# A minibinder along the edge of a YQBQ-like domain

Let's begin with a leucine. It sits on an accessible strand of our target, a YQBQ-like domain-containing protein, offering a binder both a backbone to pair with and a greasy side chain to cover. The structures and affinity changes we discuss are all predictions, with no binding experiment behind them.

Here is the target: MDNIELIIRNGQTIYNPCVEEGITWETERKNSPGKLTFNIMADGILKIEEGNPVRLKVNDNSIFYGFLFSRTMNKDNTIKIVAYDQLRYLKNKDTIVYTNKTASDFIKMLAEDFNLNLGLIEDTKYVLESRVEDNSELFSMVDIALTLTTQYEKKIYVLYDDFGKLTLKNIESMKLPLLYDKDTMEDYNYSSSIDNNTYNQVKLSFDNKDTGKRDIYMAKDSSNINKWGVLQYYDKLNVESLGQSKADGLLALYNKPAKSLSIKNVLGDLRVRAGTSILVKLDLDETDKIRYMVVEKAKHVFKDNEHLMDLTLRGGAFNV

And here is the starting minibinder, 64 residues long: MEIEQVGDYTYETYEIEVTLPSGRIVLVKQRIATKDGKRKKSSLDFLEDLTDDQILEVVKIYYS

Predicted starting complex, target first:
């Protein structure tokens, strides 16, 4: 990791400042923008301000493109900079009513309305018939649309900013052929639980005004009920259509233990970001010693010509 | 093989050949970082376009 290019641009002037104490790049899979944090020397020549574009490349790989959101000066002549990528603008609030749109079309509409640059937006296919999103963050509106899509299509999509281009991909296309084992992790914490996000029975109800009766849609797994007792997901539906399909989808997503792994100071890999999947070898779970896990959070640290990562990983039943 | 010294760390990169039962040879890049002759960090990168089953087979052979 020998070639770090950090650029800040103000109008026609391009700065390549000297960075103190390393660079941190953080991504999260849901509801958080990509974040770049670093310290530079205040030398009287740098003319930087809020809104300035910030760009990081490492060994000619495009890593981060975003905008300076905060500057913090202190008496040791350093400036702490926090920059966010385009996902930061999904923290804007609005009231939006839409009909007959896929989650992908809704995301394209938001990008147009808020002047965001699009990359590849994979067609999510599931049509949301009617949504009223009142006084909420655009992030929340997108999260709801993608969650509903996953419940019907049984496919998980990741929205991220790819070097200044909003990108939506099926999580299955984001697997990396990269493995870490527990013996080479500096520190780790692994858990497996059925106490959160695990459901082996789904019950959905719809109050049918035409018949005066409550319609019930059920899905269950008798094998896991025999193992764990009943762990029921319950919800009331506002519309009758596709109730059984939703019950089946929810069971498929959650009828398994939730797996979580936190690891620290592993060797960095520039391809890893939240939403990617990597292989982990854990000899702690007898039934599944080697598995793909999804990166929920990734923190990259570039310091002293060294690149390390801290990762939060999810498997099994996790909050889609 | 590449060797690089950065502060107290020695970084080594190896390409390893793993032969599958089919006779196919798969290249795996191993990266190792060592501090003070101890504290080893390592990762495996499967350089070829492999299916999930092929990756698991390579891993099984490597750790056997």
């Amino acid at each position: 990791m020998d070639n770090i290019e950090l650029i800040i641009r103000n109008g026609q002037t391009i700065y390549n400042p000297c960075v103190e104490e390393g660079i941190t790049w953080e991504t999260e899979r849901k509801n958080s923008p990509g974040k770049l944090t670093f310290n530079i020397m205040a030398d009287g020549i740098l003319k930087i301000e809020e809104g300035n574009p910030v760009r990081l490349k490492v060994n000619d790989n495009s890593i981060f493109y975003g905008f300076l959101f905060s500057r913090t000066m202190n008496k040791d002549n350093t400036i702490k900079i926090v920059a966010y990528d385009q996902l930061r603008y999904l923290k804007n609030k609005d009231t939006i009513v839409y009909t007959n749109k896929t989650a992908s079309d809704f995301i394209k509409m938001l990008a147009e309305d808020f002047n965001l640059n699009l990359g590849l937006i994979e067609d999510t296919k599931y049509v949301l018939e009617s949504r009223v999103e009142d006084n909420s963050e655009l992030f929340s509106m997108v999260d709801i649309a993608l969650t509903l899509t996953t419940q019907y299509e049984k496919k998980i999509y990741v929205l991220y900013d790819d070097f200044g281009k909003l990108t939506l991909k099926n999580i299955e296309s984001m697997k990396l052929p990269l493995l870490y084992d527990k013996d080479t992790m500096e520190d780790y914490n692994y858990s497996s639980s059925i106490d959160n996000n695990t459901y082996n029975q789904v019950k959905l109800s719809f109050d049918n005004k035409d018949t005066g009766k409550r319609d019930i849609y059920m899905a269950k797994d008798s094998s896991n009920i025999n193992k764990w007792g009943v762990l029921q997901y319950y919800d009331k539906l506002n519309v009758e259509s596709l109730g059984q399909s939703k019950a089946d989808g929810l069971l498929a997503l959650y009828n398994k233990p939730a797996k979580s792994l936190s690891i620290k100071n592993v060797l960095g890999d520039l391809r890893v970001r939240a939403g990617t999947s990597i292989l982990v070898k854990l000899d702690l779970d007898e039934t599944d010693k080697i598995r793909y896990m999804v990166v929920e959070k990734a923190k990259h640290v570039f310091k002293d010509n060294e690149h390390l990562m801290d990762l939060t990983l999810r498997g099994g039943a996790f909050n889609v | 093989m590449e060797i690089e010294q950065v502060g107290d760390y020695t970084y080594e990169t190896y390409e390893i050949e793993v032969t599958l039962p089919s006779g196919r040879i798969v290249l795996v890049k191993q990266r190792i970082a060592t501090k003070d002759g101890k504290r080893k960090k390592s990762s495996l990168d499967f350089l070829e376009d492999l299916t999930d089953d092929q990756i698991l087979e390579v891993v099984k052979i490597y750790y056997s």

That leucine is the target's Leu179. The binder's Leu44 and Phe46 form backbone hydrogen bonds with it and with Pro177, respectively, while Val59 and Tyr63 reach it from the binder's helix. Other binder strands extend toward the target's Leu267 and Glu306. To keep the chains apart, remember that every target residue we meet is numbered above 170, except Met1. Each round makes its swaps in the running best.

## Round 1: A33P/R39K

We start with A33P/R39K, and the predicted effect is strongly negative. The binder's Ala33 only grazes the target's Leu267, and Arg39 has no lasting partner, yet the variant cannot be placed reliably on the target. Proline lacks a backbone NH and may disrupt the third strand, though we cannot separate the swaps.

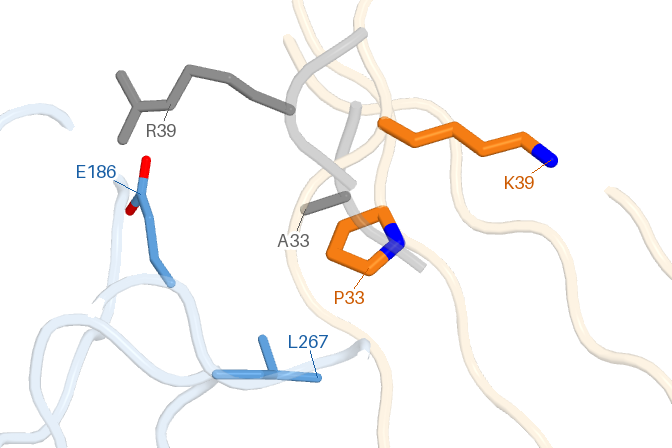
A33P/R39K near the target's Glu186 and Leu267, with old side chains gray, new ones orange and target residues blue. Each close-up shows one of several predicted models, with close polar atoms joined by dashes; some don't hold up in repeat predictions, and the text doesn't count them.

## Round 2: Y11F/F46M

Y11F/F46M is expected to reduce affinity. The binder's Tyr11, lightly touching Leu267 and Glu306, gives up its hydroxyl. Phe46 trades the ring that covers the target's Pro177 and Leu179 for a flexible chain. No dependable binding arrangement emerges, so we cannot tell which change matters.

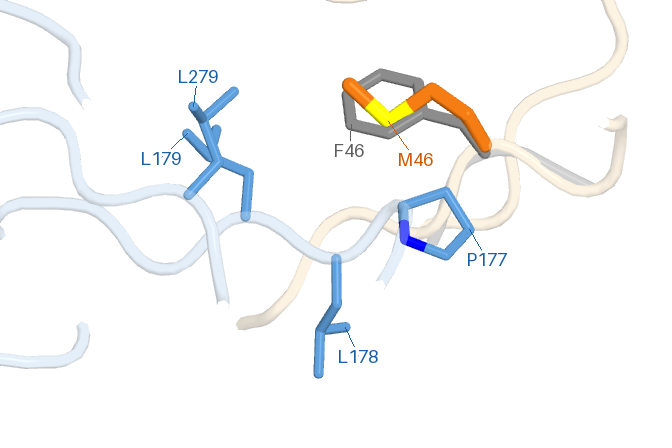
F46M beside the target's Pro177, Leu178, Leu179 and Leu279.

## Round 3: E4N/K41M

With E4N/K41M, the model again finds binding less likely. The binder's Glu4 has no steady contact, but Lys41 forms a salt bridge with the target's Glu186, hydrogen-bonds to the Asn265 backbone and lies against Leu267 and Leu308. Methionine keeps the greasy length without the charged tip. That is a plausible cost, although the variant's placement is too uncertain to inspect.

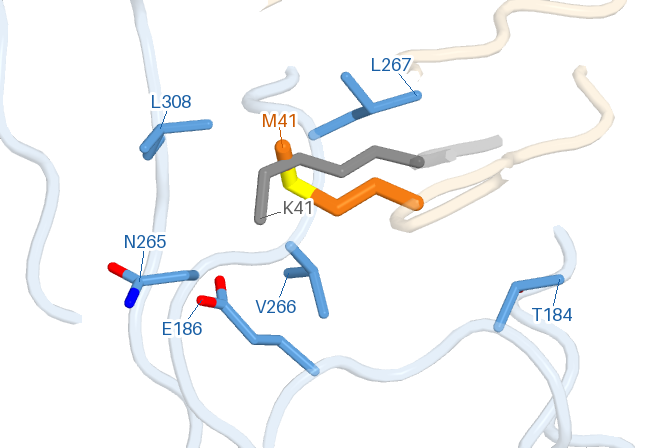
K41M among the target's Glu186, Asn265, Leu267 and Leu308.

## Round 4: D52N/S64K

D52N/S64K brings a predicted gain. On the binder's helix, Asp52 has a salt bridge to the target's Lys175 and rests against Tyr292; asparagine drops the bridge and merely brushes the tyrosine. Position 64 has no stable contact either way, and the binder's Tyr9 leaves Glu306. These contacts don't explain the gain, though both swaps make the binder less negative. We carry both into the running best.

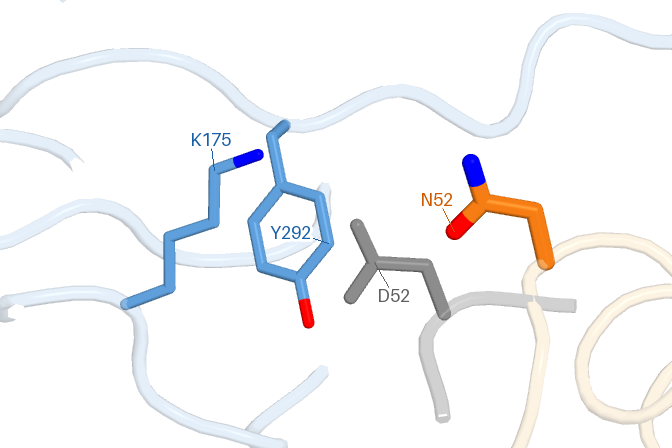
D52N with the target's Lys175 and Tyr292.

## Round 5: L44V/F46L

For L44V/F46L, we see a large predicted loss. The binder's fifth strand keeps its backbone hydrogen bonds, but Val44 no longer covers the target's Leu179, and Leu46 loses the ring's contacts with Pro177, Leu179 and Leu279. Strand pairing apparently needs side chains large enough to bury the neighboring hydrophobic surface.

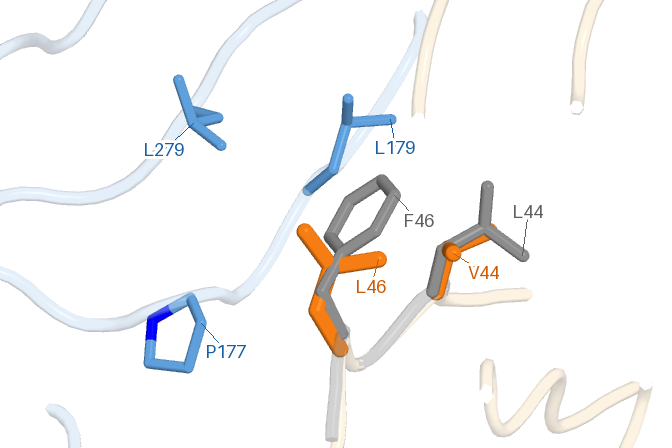
L44V/F46L over the target's Pro177, Leu179 and Leu279.

## Round 6: K41N/F46V

Next comes K41N/F46V, computed to be highly unfavorable. The binder's Asn41 hydrogen-bonds to the target backbone at Asn265 and Leu267, but gives up the Glu186 salt bridge and the packing against both leucines. Val46 retains only its backbone bond. Either shortening could be responsible, and the new polar contact evidently fails to compensate.

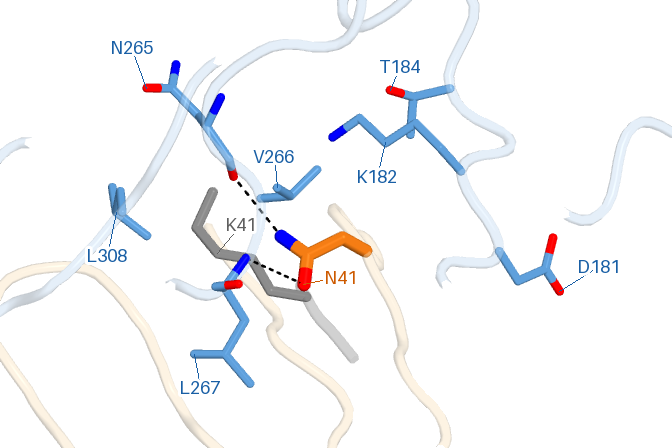
K41N near the target's Asn265, Val266, Leu267 and Leu308.

## Round 7: V6I/V59A

V6I/V59A is expected to enhance affinity. On the binder's first strand, the longer Ile6 keeps the contact with the target's Asn305 and adds Glu306. On the helix, Ala59 lets go of Leu179 but still meets Ile290, while Asn52 gains a hydrogen bond to Tyr292. Perhaps the smaller residue lets the helix settle, or perhaps the extra reach at position 6 helps. Both swaps join the running best.

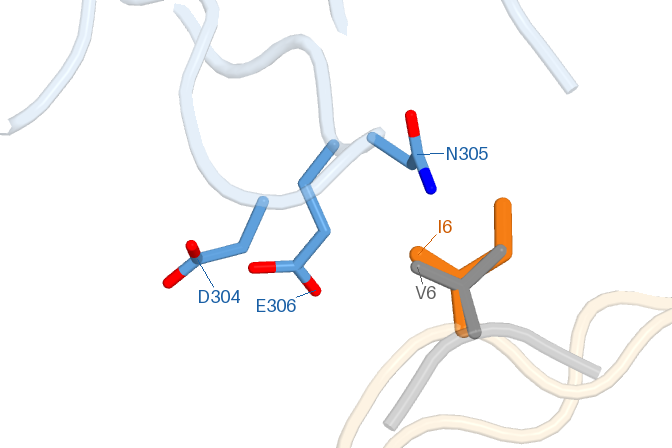
V6I alongside the target's Asp304, Asn305 and Glu306.

## Round 8: K41F/F46I

By the model, K41F/F46I is far less likely to bind. The binder's Phe41 lies against the target's Val266 and Leu267, but cannot replace lysine's bonds to Glu186 and Asn265. Ile46 stays paired with the Pro177 backbone while losing the ring's hydrophobic contacts. An aromatic ring at 41 does not make up for what this pair removes.

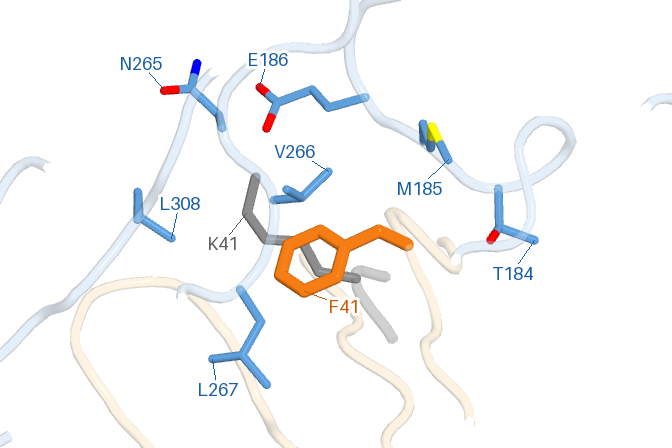
K41F among the target's Glu186, Val266, Leu267 and Leu308.

## Round 9: S43M/I55Y

The predicted effect of S43M/I55Y is sharply negative. In the binder's loop, Met43 keeps serine's contact with the target's Tyr180 and adds Leu267. On the helix, Tyr55 touches Pro177 just as isoleucine does. The binder's Arg31 loses its hydrogen bond to Gly268, but that hardly explains so large a drop. Crowding by the bulkier side chains is one possibility.

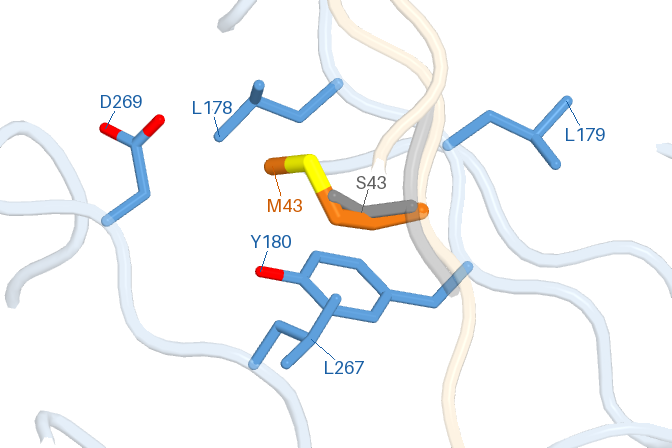
S43M near the target's Leu178, Tyr180 and Leu267.

## Round 10: I6H/A59I

I6H/A59I gives a predicted loss. The binder's His6 meets the same target residues as isoleucine, Asn305 and Glu306. Ile59 restores the contact with Leu179, yet Asn52 loses its hydrogen bond to Tyr292. Notice that this mirrors round 7, which suggests that bulk at 59 shifts the helix, although histidine may share the blame.

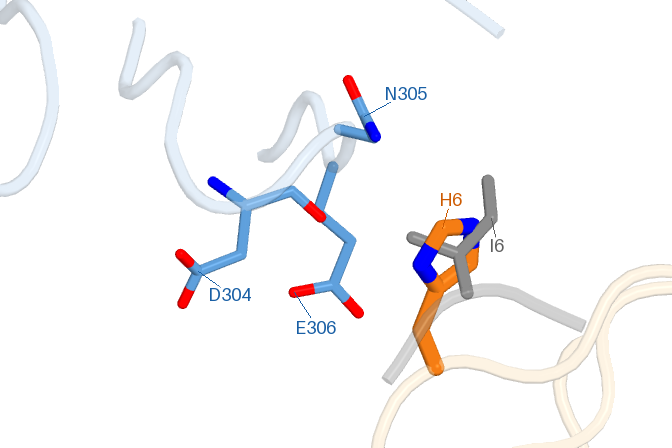
I6H next to the target's Asp304, Asn305 and Glu306.

## Round 11: Y11I/R39I

Now Y11I/R39I, which is computed to be unfavorable. In the running best, the binder's Tyr11 leans on the target's Leu267 and hydrogen-bonds to Glu306. Isoleucine has no hydroxyl and scarcely reaches the leucine. Ile39 picks up a contact with Thr184, but the binder's Ser42 loses its backbone bond to that same threonine, so the exchange looks poor.

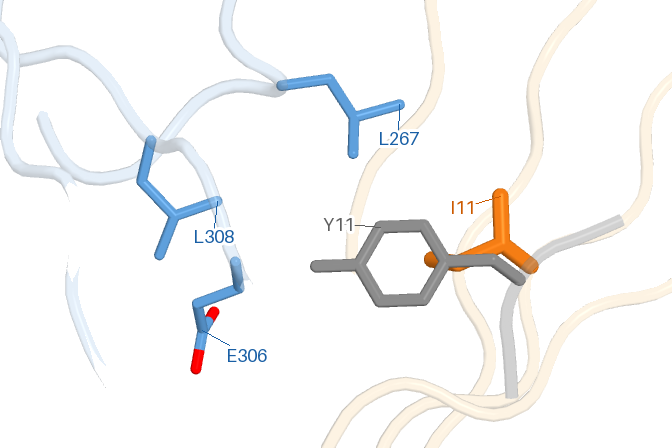
Y11I facing the target's Leu267, Glu306 and Leu308.

## Round 12: S43P

S43P, on its own, has a positive predicted effect. Where the binder's serine touches just Tyr180, proline nestles against the target's Leu178, Tyr180 and Thr184. Its compact ring may also stiffen the loop leading into the paired strand. Contacts rearrange farther away: the binder's Tyr9 replaces Tyr11 in hydrogen-bonding to Glu306, Ile6 meets the target's Met1, and Arg31 releases Gly268. We take Pro43 into the running best.

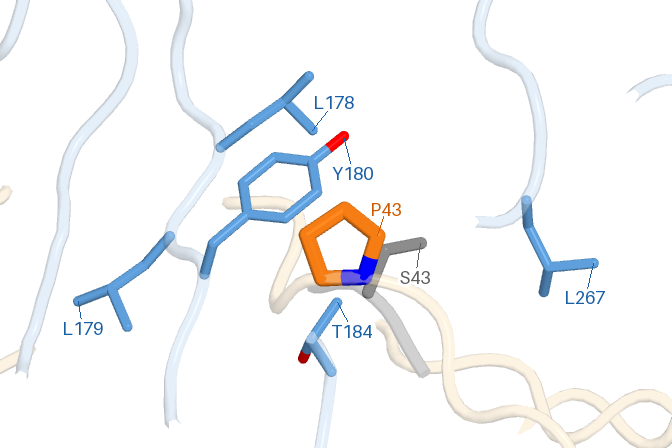
S43P against the target's Leu178, Tyr180 and Thr184.

## Round 13: A33D/N52P

A33D/N52P leaves predicted affinity about the same. The binder's Asp33 touches the target's Leu267 as alanine does. Pro52 stays against Lys175 and Tyr292, now bonding to the tyrosine through its backbone. The binder's Lys35 loses a salt bridge to Glu306, and Leu56 leaves Leu279. The pair seems tolerated, but we keep the running best.

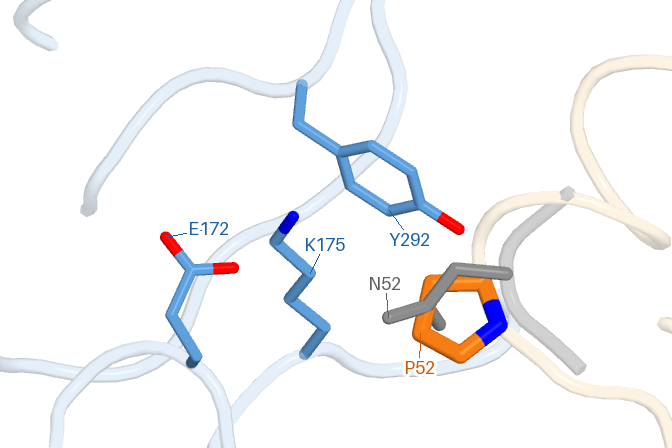
N52P by the target's Glu172, Lys175 and Tyr292.

## Round 14: Y63L

The single swap Y63L is expected to reduce affinity. Near the end of the binder's helix, leucine still contacts the target's Leu179, Asp181 and Lys281, but cannot make tyrosine's hydrogen bond to Asp181. The binder's Ser42 also loses its bond to Thr184, and Asn52 slips off Lys175. We can infer that hydrophobic contact is only part of this tyrosine's job.

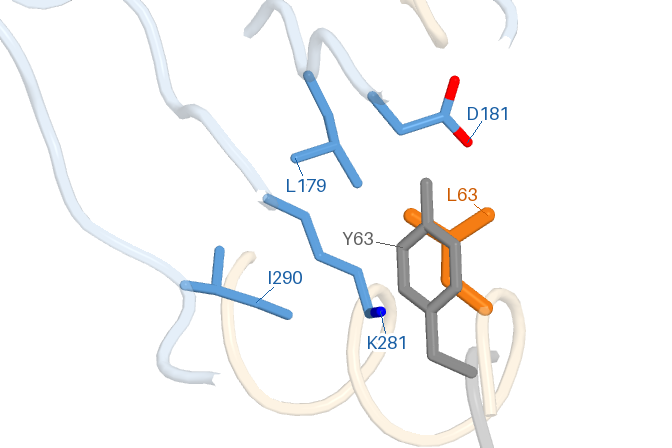
Y63L amid the target's Leu179, Asp181, Lys281 and Ile290.

## Round 15: E57K

For E57K, the computed effect is essentially neutral. Neither glutamate nor lysine at this position on the binder's helix holds a contact with the target. That probably explains why the charge reversal passes unnoticed, and we leave it behind.

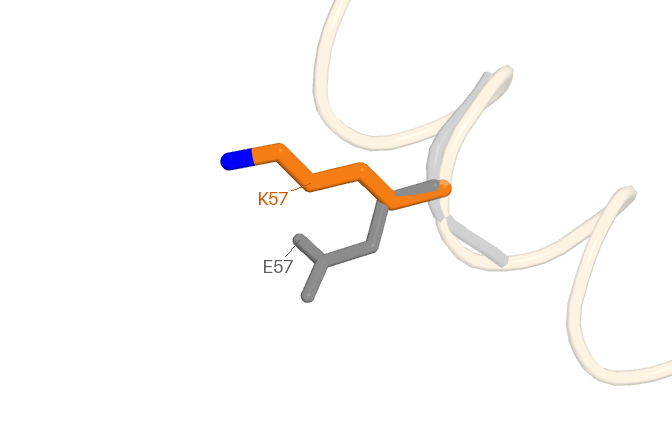
E57K, with no target residue close enough to draw.

## Round 16: K41L

K41L produces no appreciable change in predicted affinity. Why, when earlier pairs involving this lysine fare badly? In the running best, the binder's Lys41 only skims the target's Asp183, Thr184 and Leu267, and leucine does likewise. It is now the binder's Lys40 that engages Glu186, Asn265, Leu267 and Leu308. The job appears to have moved next door, and the running best stands.

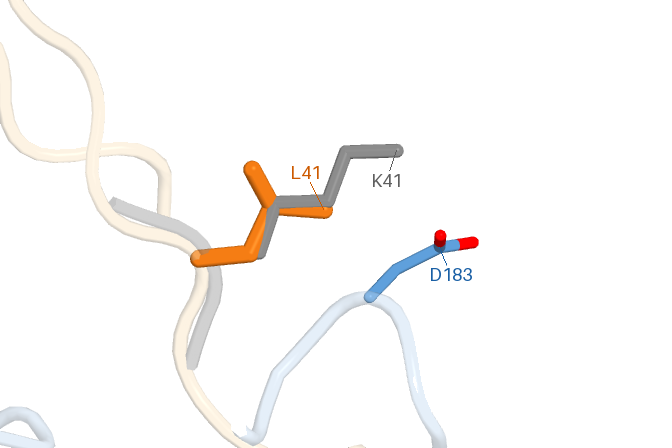
K41L near the target's Asp183.

## Round 17: L44I/F46L

L44I/F46L makes binding less likely, by the model. The binder's Ile44 preserves both the backbone pairing and the side-chain contact with the target's Leu179. Leu46 still meets Pro177 but falls short of Leu179, and the binder's Leu56 loses Leu279. The missing ring is the likelier cause, although the swaps come together.

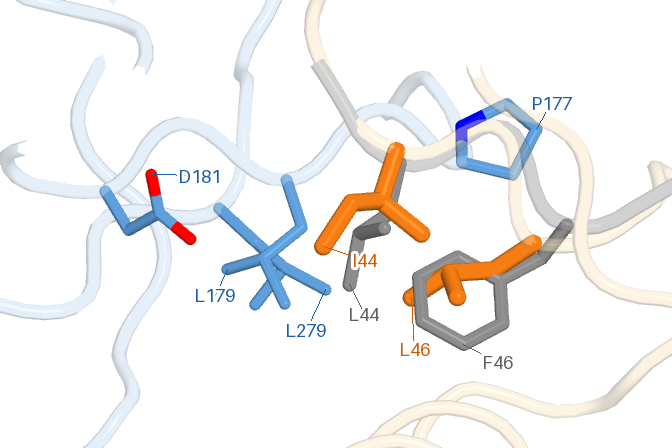
L44I/F46L beside the target's Pro177, Leu179, Asp181 and Leu279.

## What the predictions favor

The best design overall comes from round 12 and carries V6I/S43P/D52N/V59A/S64K. Its interface is modelled with confidence, and it is a large predicted gain over the start.

Its sequence is: MEIEQIGDYTYETYEIEVTLPSGRIVLVKQRIATKDGKRKKSPLDFLEDLTNDQILEVAKIYYK

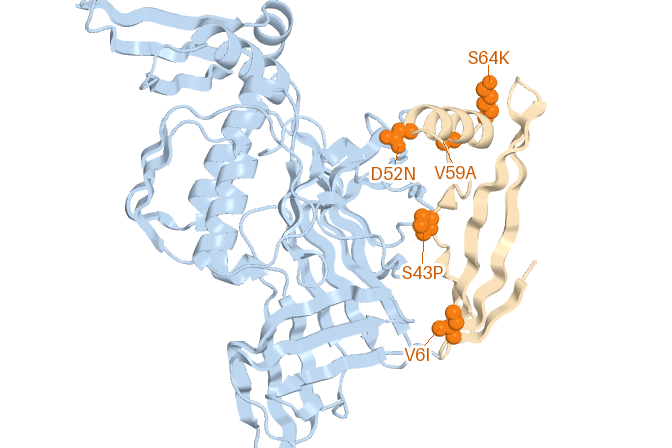
The final complex, with the target pale blue, the binder pale orange and side chains that differ from the start as orange spheres.

So what does this target want? The predictions favor a strand paired with its Pro177 and Leu179, with a leucine-sized hydrophobe at binder position 44 and phenylalanine at 46. Every variant lacking that phenylalanine fares worse, though each carries a second swap. Between them, the binder's Asp45 forms a salt bridge with the target's Arg271. Just upstream, proline at 43 suits the surface around Tyr180, and it is the only gain traced to a single swap.

On the binder's helix, the model prefers tyrosine at 63, covering the target's Leu179 while bonding to Asp181. Ile55 and Leu56 supply hydrophobic contact with Pro177 and Leu279. Paired swaps suggest a small residue at 59 and no need for an acid at 52. Across the site, the predictions favor a lysine reaching Glu186, from binder position 40 or 41, and a tyrosine hydroxyl near Glu306, with isoleucine at 6 more tentatively supported.

Avoid trimming the hydrophobes on the paired strand, removing the hydroxyl at 63, or replacing whichever lysine currently serves Glu186. Be wary, too, of proline in the binder's third strand and of enlarging positions 43 and 55 together, since both changes feature in large predicted losses.